Researcher: The target is a bacterial protein containing a methyltransferase domain, and the binder is a minibinder of 65 residues.

Target sequence: MSERLRGVVDRLGVLPDDRVLEVGCGQGVAATMVCELLTTGTLTAIDRSVKMVEAATRRNAAHVASGKAEFLIASLEDANLGDRRFDLVFAVRVGLFHRDPGRAHALVRPWLAPGARVLSFFDVPV

Starting binder: VNFAGLDLTAMSGEGIFQAYLENHDKLKKELEAKGATPAEIEEFSHEYDDKFEGLLDEIAEVEAQ

Predicted starting complex, target first:
Amino acid sequence: MSERLRGVVDRLGVLPDDRVLEVGCGQGVAATMVCELLTTGTLTAIDRSVKMVEAATRRNAAHVASGKAEFLIASLEDANLGDRRFDLVFAVRVGLFHRDPGRAHALVRPWLAPGARVLSFFDVPV
Amino acid sequence: VNFAGLDLTAMSGEGIFQAYLENHDKLKKELEAKGATPAEIEEFSHEYDDKFEGLLDEIAEVEAQ
């Protein structure tokens, strides 16, 4: 498991009852780590790649089966998360958060609970 | 690992991040000058990000040697 990604997840300050949104979940490695920190909380994760969502779902099959996690095929730009509300939103190496942070924040705003935190990381291997 | 004429393996993480931002902005402006729509820019940006993820994976492999 990636040491760098573990460090990012540790910095999120995930609380056991948080409702967490991960934008750009990839193969679901960070999602696994977040789910390890959750007790009554949940994780919703999106990625625009069908292949990534399928891989993330397989990696996290137990958490999906228990209802702790769900993985959805969507880009942030096209996502419809309905009336869901999140206490923590995070993205690791999702370019929109860095190229156009105002737009990225505006896109997640409908789903933010009061006091929600939005964190983005541009983690590079050097 | 070559990106926009730069060897990424010779650069700091902050330098790589700045190259990512600057080259995206440059290419976006070139596409806009040619009449690209906002939807075309969005698709370009997704492709740009996918390519850059691949370059970062290559850097990680080189640094692990």

What does the site look like?

Modeller: It combines charged and nonpolar surfaces. The target presents His98 and Arg99 on a helix, while its loops supply Arg48, Glu77, Arg93 and a largely hydrophobic stretch from Phe122 to Val126. The binder meets these with two helices. All structures and outcomes here are computed rather than measured, with effects on binding inferred by scoring the interfaces of predicted complexes. Each candidate is compared with the parent, the best design up to that point.

Researcher: The first candidate is L21Y. What does that leucine touch?

Modeller: Leu21, on the binder's first helix, rests against the target's His98 and Arg99. Tyrosine is far inferior by the score. The prediction gives no reliable placement for the binder, so I can only infer that the larger ring fits poorly there.

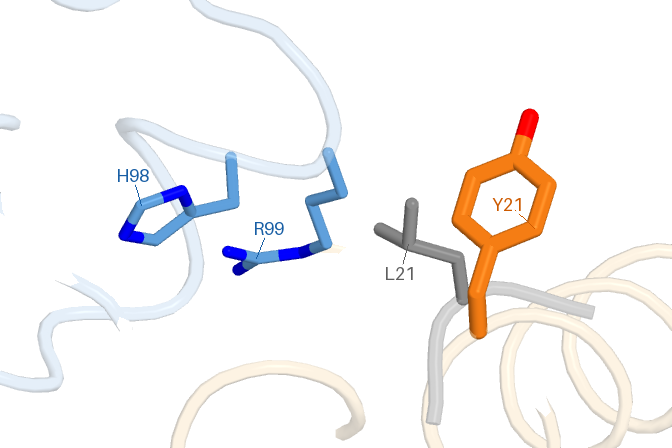
L21Y beside target His98 and Arg99, with the old side chain in gray, the new one in orange and target residues in blue. In every panel, a dashed line is a polar contact in that particular model; the text goes by what most predictions agree on, which may be fewer bonds.

Researcher: What about F17D/E53D?

Modeller: Binder Phe17, on the first helix, lies against target His98 and Phe122. Binder Glu53, on the second, leans on target Arg93 and forms a salt bridge with it. The score rates this pair inferior, and its pose is uncertain. Short aspartates might give up packing at either position, but their effects can't be separated.

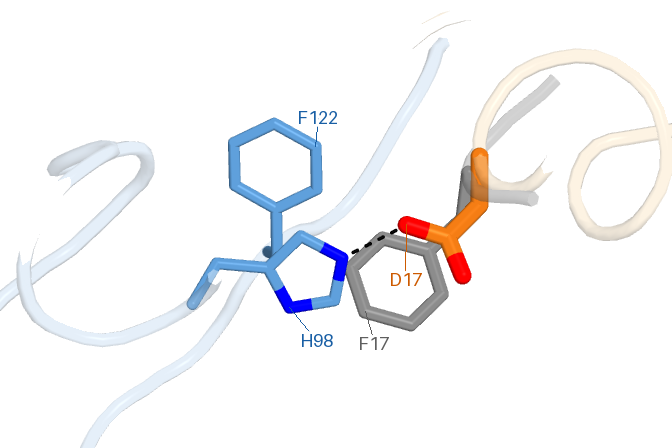
F17D with target His98 and Phe122.

Researcher: And M11H/S45Q?

Modeller: Met11, in a binder loop, grazes target Val126, and Ser45, on the second helix, just reaches target Arg99. Together the mutations are inferior to the parent. No dependable complex emerges, and such faint original contacts don't explain the loss.

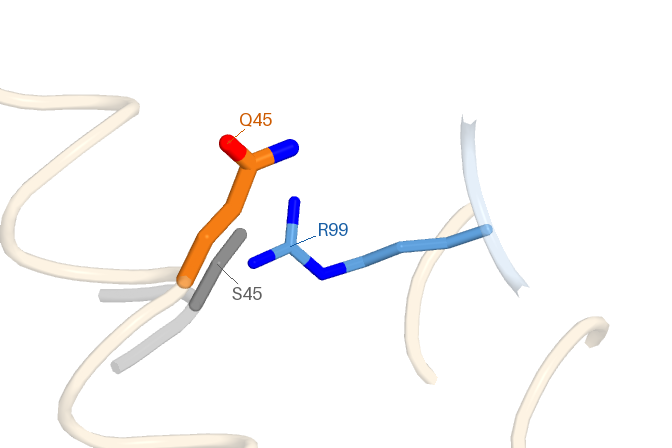
S45Q near target Arg99.

Researcher: D57E keeps the charge and lengthens the side chain. How does it fare?

Modeller: Asp57, on the binder's second helix, has only marginal contact with target Arg93. The score is essentially unchanged, so the parent stays. Glutamate finds no consistent partner, which suggests that its extra reach goes unused.

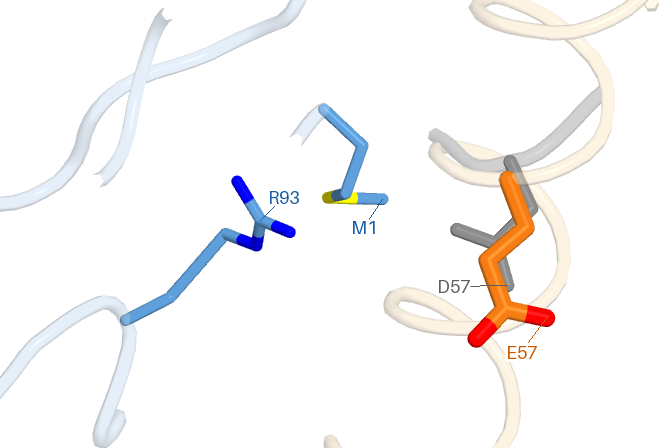
D57E with target Met1 and Arg93.

Researcher: What happens with S45E?

Modeller: This puts an acid where binder Ser45 brushes target Arg99. It comes out inferior by the score, with no trustworthy pose. Both glutamate and the earlier glutamine are larger than serine, so space may be limited, although the glutamine came with a second mutation.

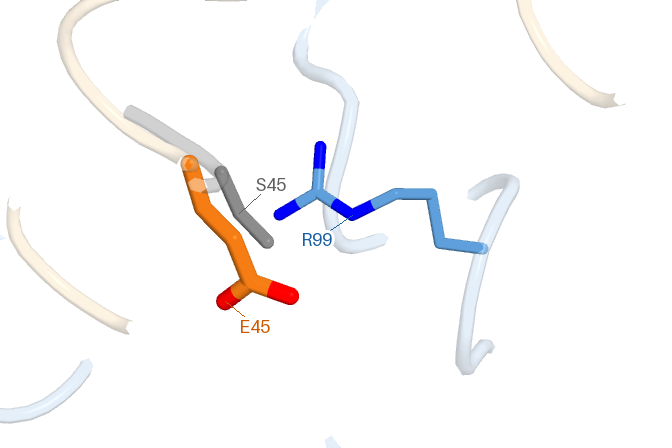
S45E near target Arg99.

Researcher: How about G13P?

Modeller: Gly13, in the binder's first helix, sits at the fringe of target Val124 and Val126. The candidate scores about level with the parent and isn't kept. Pro13 and binder Ile16 both settle against Val124, but any benefit is apparently small or offset by proline's constraint on the backbone.

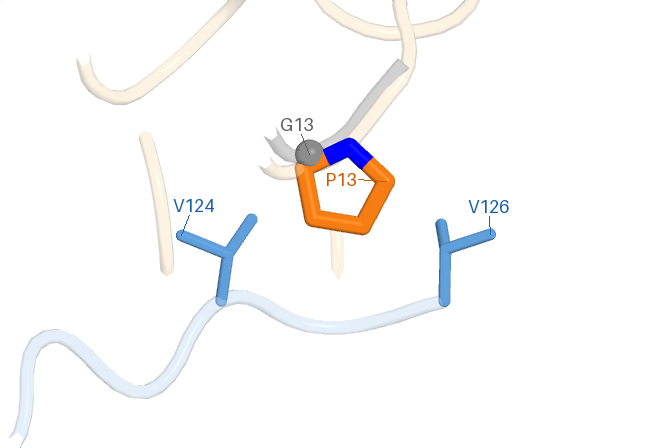
G13P beside target Val124 and Val126.

Researcher: What does F17K/D49T do?

Modeller: It replaces the binder ring that meets target His98 and Phe122, along with Asp49, a second-helix residue that forms a salt bridge with target Arg99. By the score it is far inferior, and the binder can't be placed with confidence. Lost ring packing, lost charge pairing or both could be responsible.

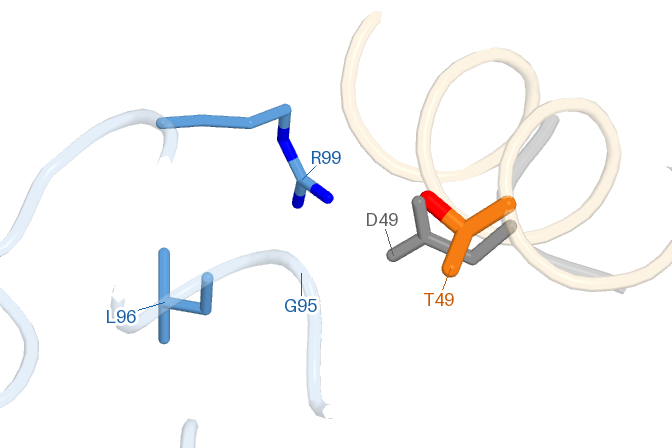
D49T with target Gly95, Leu96 and Arg99, the candidate overlaid on the parent's pose.

Researcher: And D49T alone?

Modeller: Binder Phe17 stays, and only the acid paired with target Arg99 changes. This too is far inferior, again without a settled pose, so the mutation at 49 is enough for a large loss. Threonine is neutral and branches close to the backbone, and probably can't replace a carboxylate facing arginine.

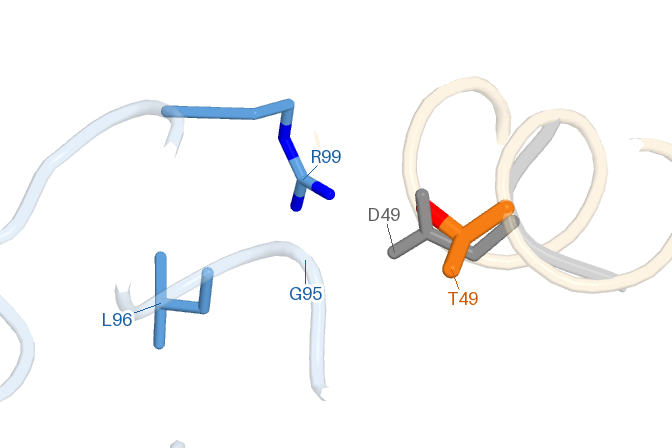
D49T alone, overlaid on the parent's pose near target Gly95, Leu96 and Arg99.

Researcher: What about E63D?

Modeller: Glu63, near the end of the binder's second helix, lies against target Val126. Shortening it leaves the score much the same, and the parent is retained. Asp63 only skims target Pro125 and Val126, so the original contact seems to contribute little.

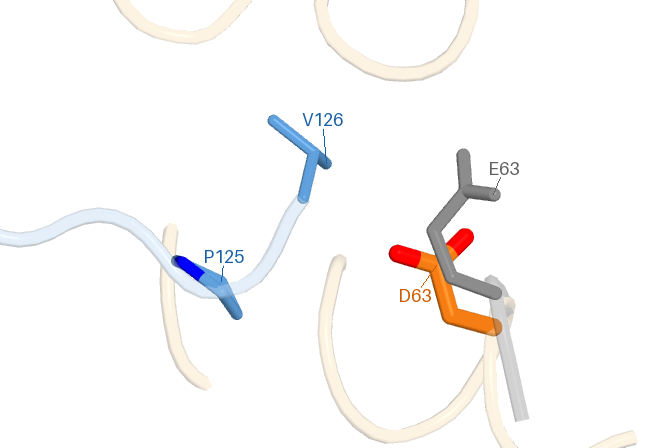
E63D beside target Pro125 and Val126.

Researcher: How does M11F compare?

Modeller: It puts an aromatic ring in the binder loop, where methionine has a glancing contact with target Val126. The result is inferior by the score, with an unresolved pose. Both candidates that replace Met11 lose ground, so methionine might support the binder's own fold, but the contacts offer no explanation.

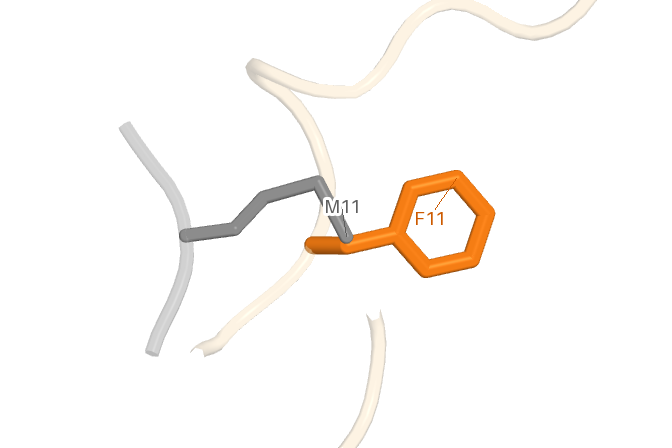
M11F, with no target residue close enough to be drawn.

Researcher: What happens with E53F?

Modeller: It removes the binder glutamate that lies along target Arg93 and pairs with its charge. This candidate is far superior by the score and becomes the parent. Phe53 contacts both Arg93 and target Phe122. Elsewhere, binder Asp57 now forms a salt bridge with Arg93, and binder Ile16 meets target Val124. An aromatic ring can lie against arginine's flat end as well as another ring, so the likely gain is better packing while a neighbouring acid takes over the charge pairing.

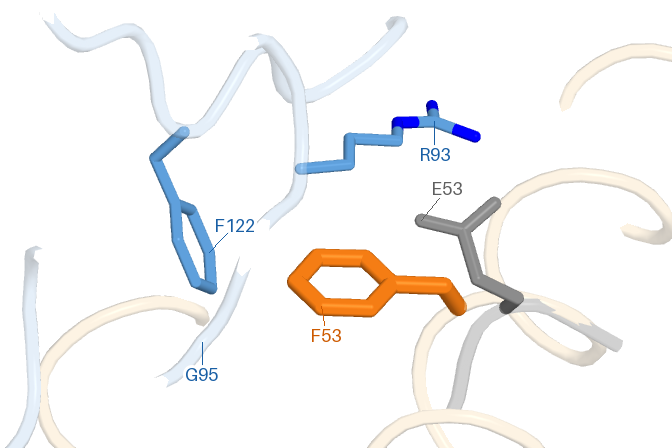
E53F with target Arg93, Gly95 and Phe122.

Researcher: With Phe53 in place, what does H24E do?

Modeller: His24, on the binder's first helix, rests against target Arg99. Glutamate proves inferior to the parent. It still touches the arginine but makes no salt bridge. Histidine's ring may offer the better surface, particularly as Arg99 already has an acidic partner in binder Asp49.

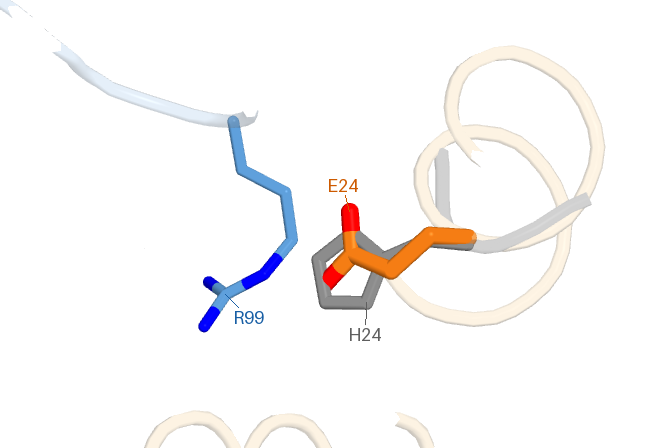
H24E beside target Arg99.

Researcher: And F17S?

Modeller: Binder Phe17 spans target His98 and Phe122. The score puts serine down as inferior. Ser17 keeps contact with Phe122 but loses His98, probably because it is too short to reach both.

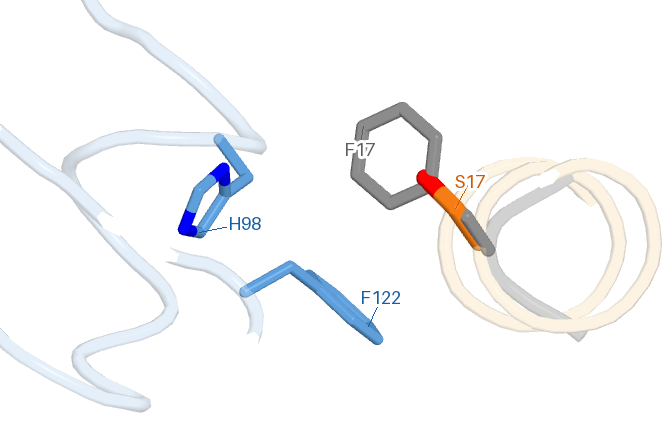
F17S with target His98 and Phe122.

Researcher: How does F17K/E63L fare?

Modeller: It changes that same ring against His98 and Phe122, plus binder Glu63, which in this parent only brushes target Pro125 and Val126. The pair is superior by the score, and both mutations join E53F in the parent. Lys17 keeps both packing partners and adds a hydrogen bond to His98, while Leu63 lightly touches Pro125. Lysine's long carbon chain may supply the reach that serine and aspartate lack, with a polar tip besides. Neither mutation appears alone, however, so the credit belongs to the pair.

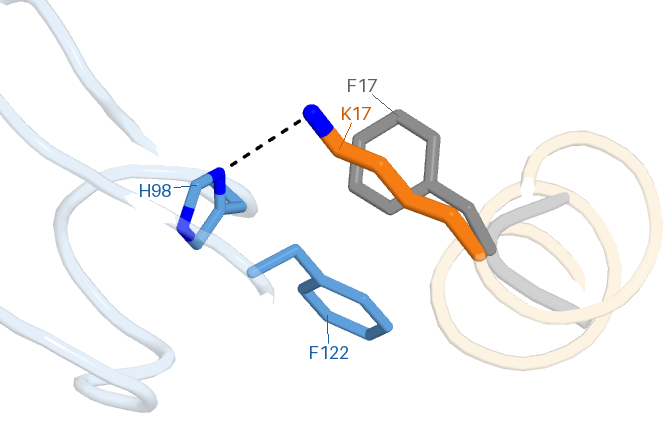
F17K with target His98 and Phe122.

Researcher: What about G13F/D49W?

Modeller: Binder Gly13 is just within reach of target Val124 and Val126, and binder Asp49 holds the salt bridge to target Arg99. With two aromatic replacements, the candidate is far inferior and has no reliable pose. Losing the acid is a plausible cause, given D49T, though bulk at either position could contribute.

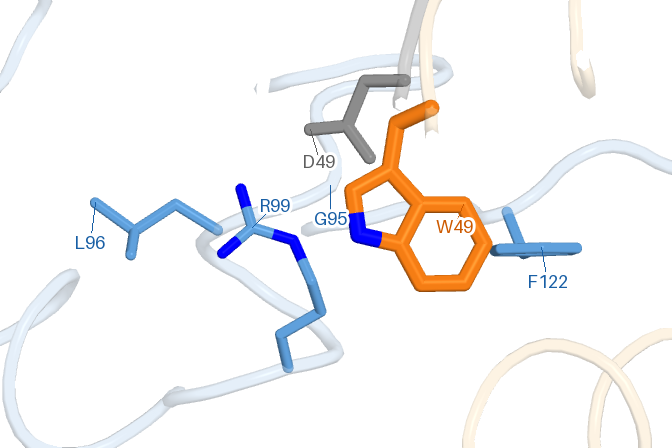
D49W overlaid on the parent's pose, with target Gly95, Leu96, Arg99 and Phe122.

Researcher: How does A60L do?

Modeller: Ala60, on the binder's second helix, sits against target Pro125. Leucine is inferior by the score, even though it keeps that contact and also reaches target Arg4. The contacts don't account for this directly. Perhaps the smaller alanine lets the helix sit more comfortably against the loop.

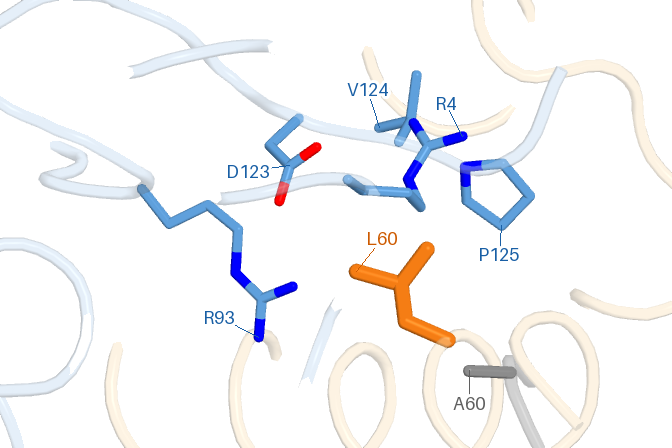
A60L with target Arg4, Arg93, Asp123, Val124 and Pro125.

Researcher: And L56A, one turn back along that helix?

Modeller: In this parent, binder Leu56 touches target Arg93 and Pro125. Trimming it gives an inferior score. Binder Ala56, Phe52 and Phe53 now all meet target Val124, but binder Ile59 loses Pro125, and binder Glu42 loses a salt bridge to target Arg103. That pattern suggests the helix shifts to fill the space left by leucine, at the expense of contacts farther along.

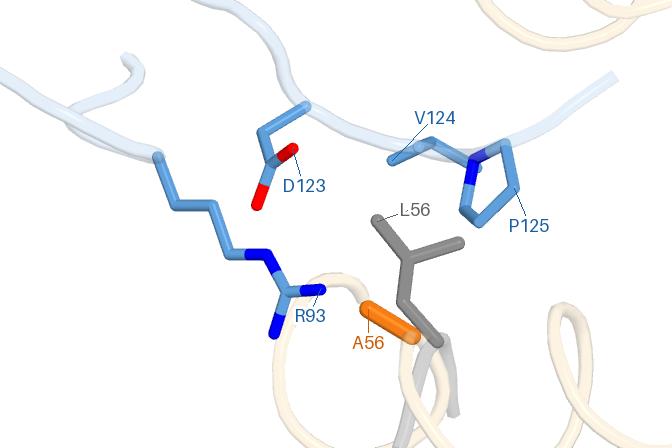
L56A with target Arg93, Asp123, Val124 and Pro125.

Researcher: What does D49Y give?

Modeller: It exchanges the binder's acidic partner for target Arg99 for a ring bearing a hydroxyl. By the score it is far inferior, and the prediction doesn't settle on a complex. Since small threonine and large tyrosine each cause a large loss, the missing negative charge is the simplest shared explanation.

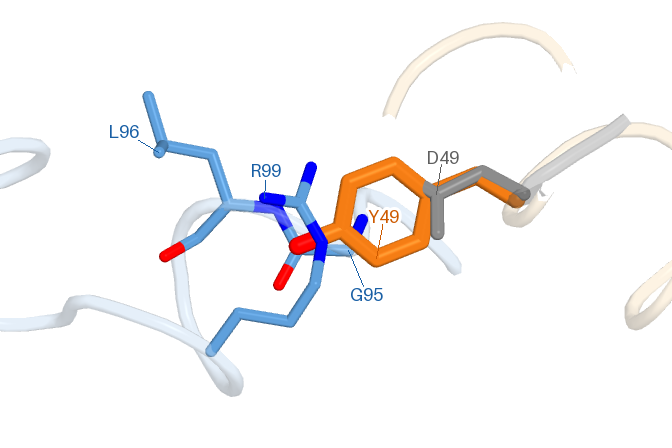
D49Y overlaid on the parent's pose, with target Gly95, Leu96 and Arg99.

Researcher: What about I59V?

Modeller: Ile59, on the binder's second helix, lies against target Pro125. Valine is superior by the score and is carried forward. It keeps the same partner with one carbon fewer. It may fit the proline more neatly, but the contacts alone don't show why it helps.

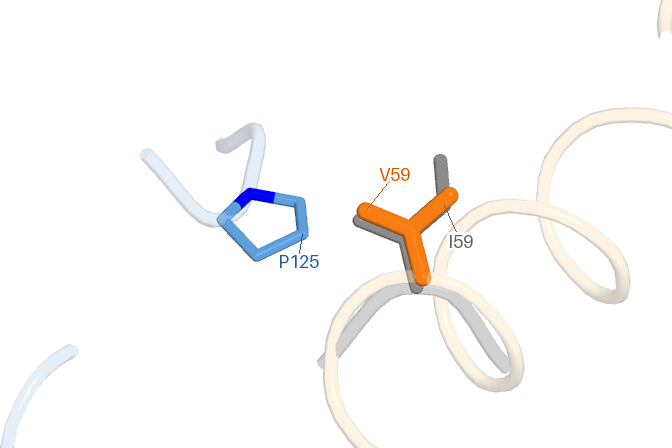
I59V beside target Pro125.

Researcher: Which design is best overall?

Modeller: The one carrying F17K/E53F/I59V/E63L. It is far superior to the starting binder by the score, and its interface is predicted with confidence.

Final binder: VNFAGLDLTAMSGEGIKQAYLENHDKLKKELEAKGATPAEIEEFSHEYDDKFFGLLDEVAEVLAQ

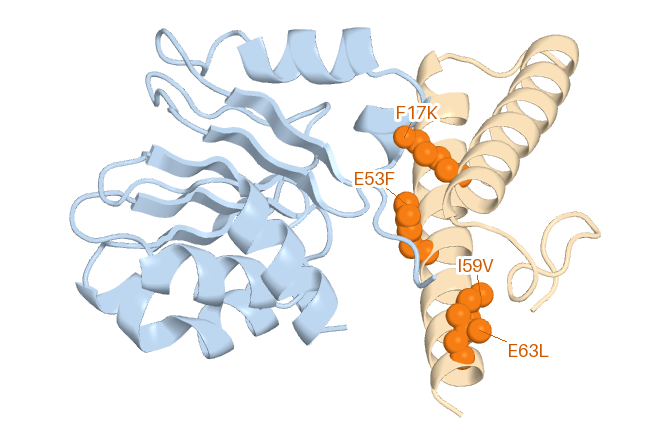
The whole final complex, with the target in pale blue, the binder in pale orange and side chains that differ from the start as orange spheres.

Researcher: So what does this target want from a binder?

Modeller: Around target Arg99, the predictions favor aspartate at binder position 49, accompanied by Tyr20, which hydrogen-bonds to the arginine, and by Leu21 and His24 packed against it. Binder position 17 appears to need enough length to span target His98 and Phe122, as phenylalanine and lysine have.

At target Arg93 and Phe122, they favor an aromatic ring at binder position 53, with Asp57 nearby to pair with the arginine. Along target Val124 and Pro125, they favor nonpolar binder residues of particular sizes: leucine at 56, valine at 59 and alanine at 60. Position 63 seems more tolerant. Binder His46 and Asp50 also engage target Arg48, and binder Phe52 meets target Phe122, though no candidate tests their importance.

The predictions weigh most heavily against removing the acid at binder position 49 or putting tyrosine at 21. They also disfavor shrinking 17 or 56, enlarging 60, replacing Met11, and adding glutamate at 24 or 45 merely because a target arginine is close.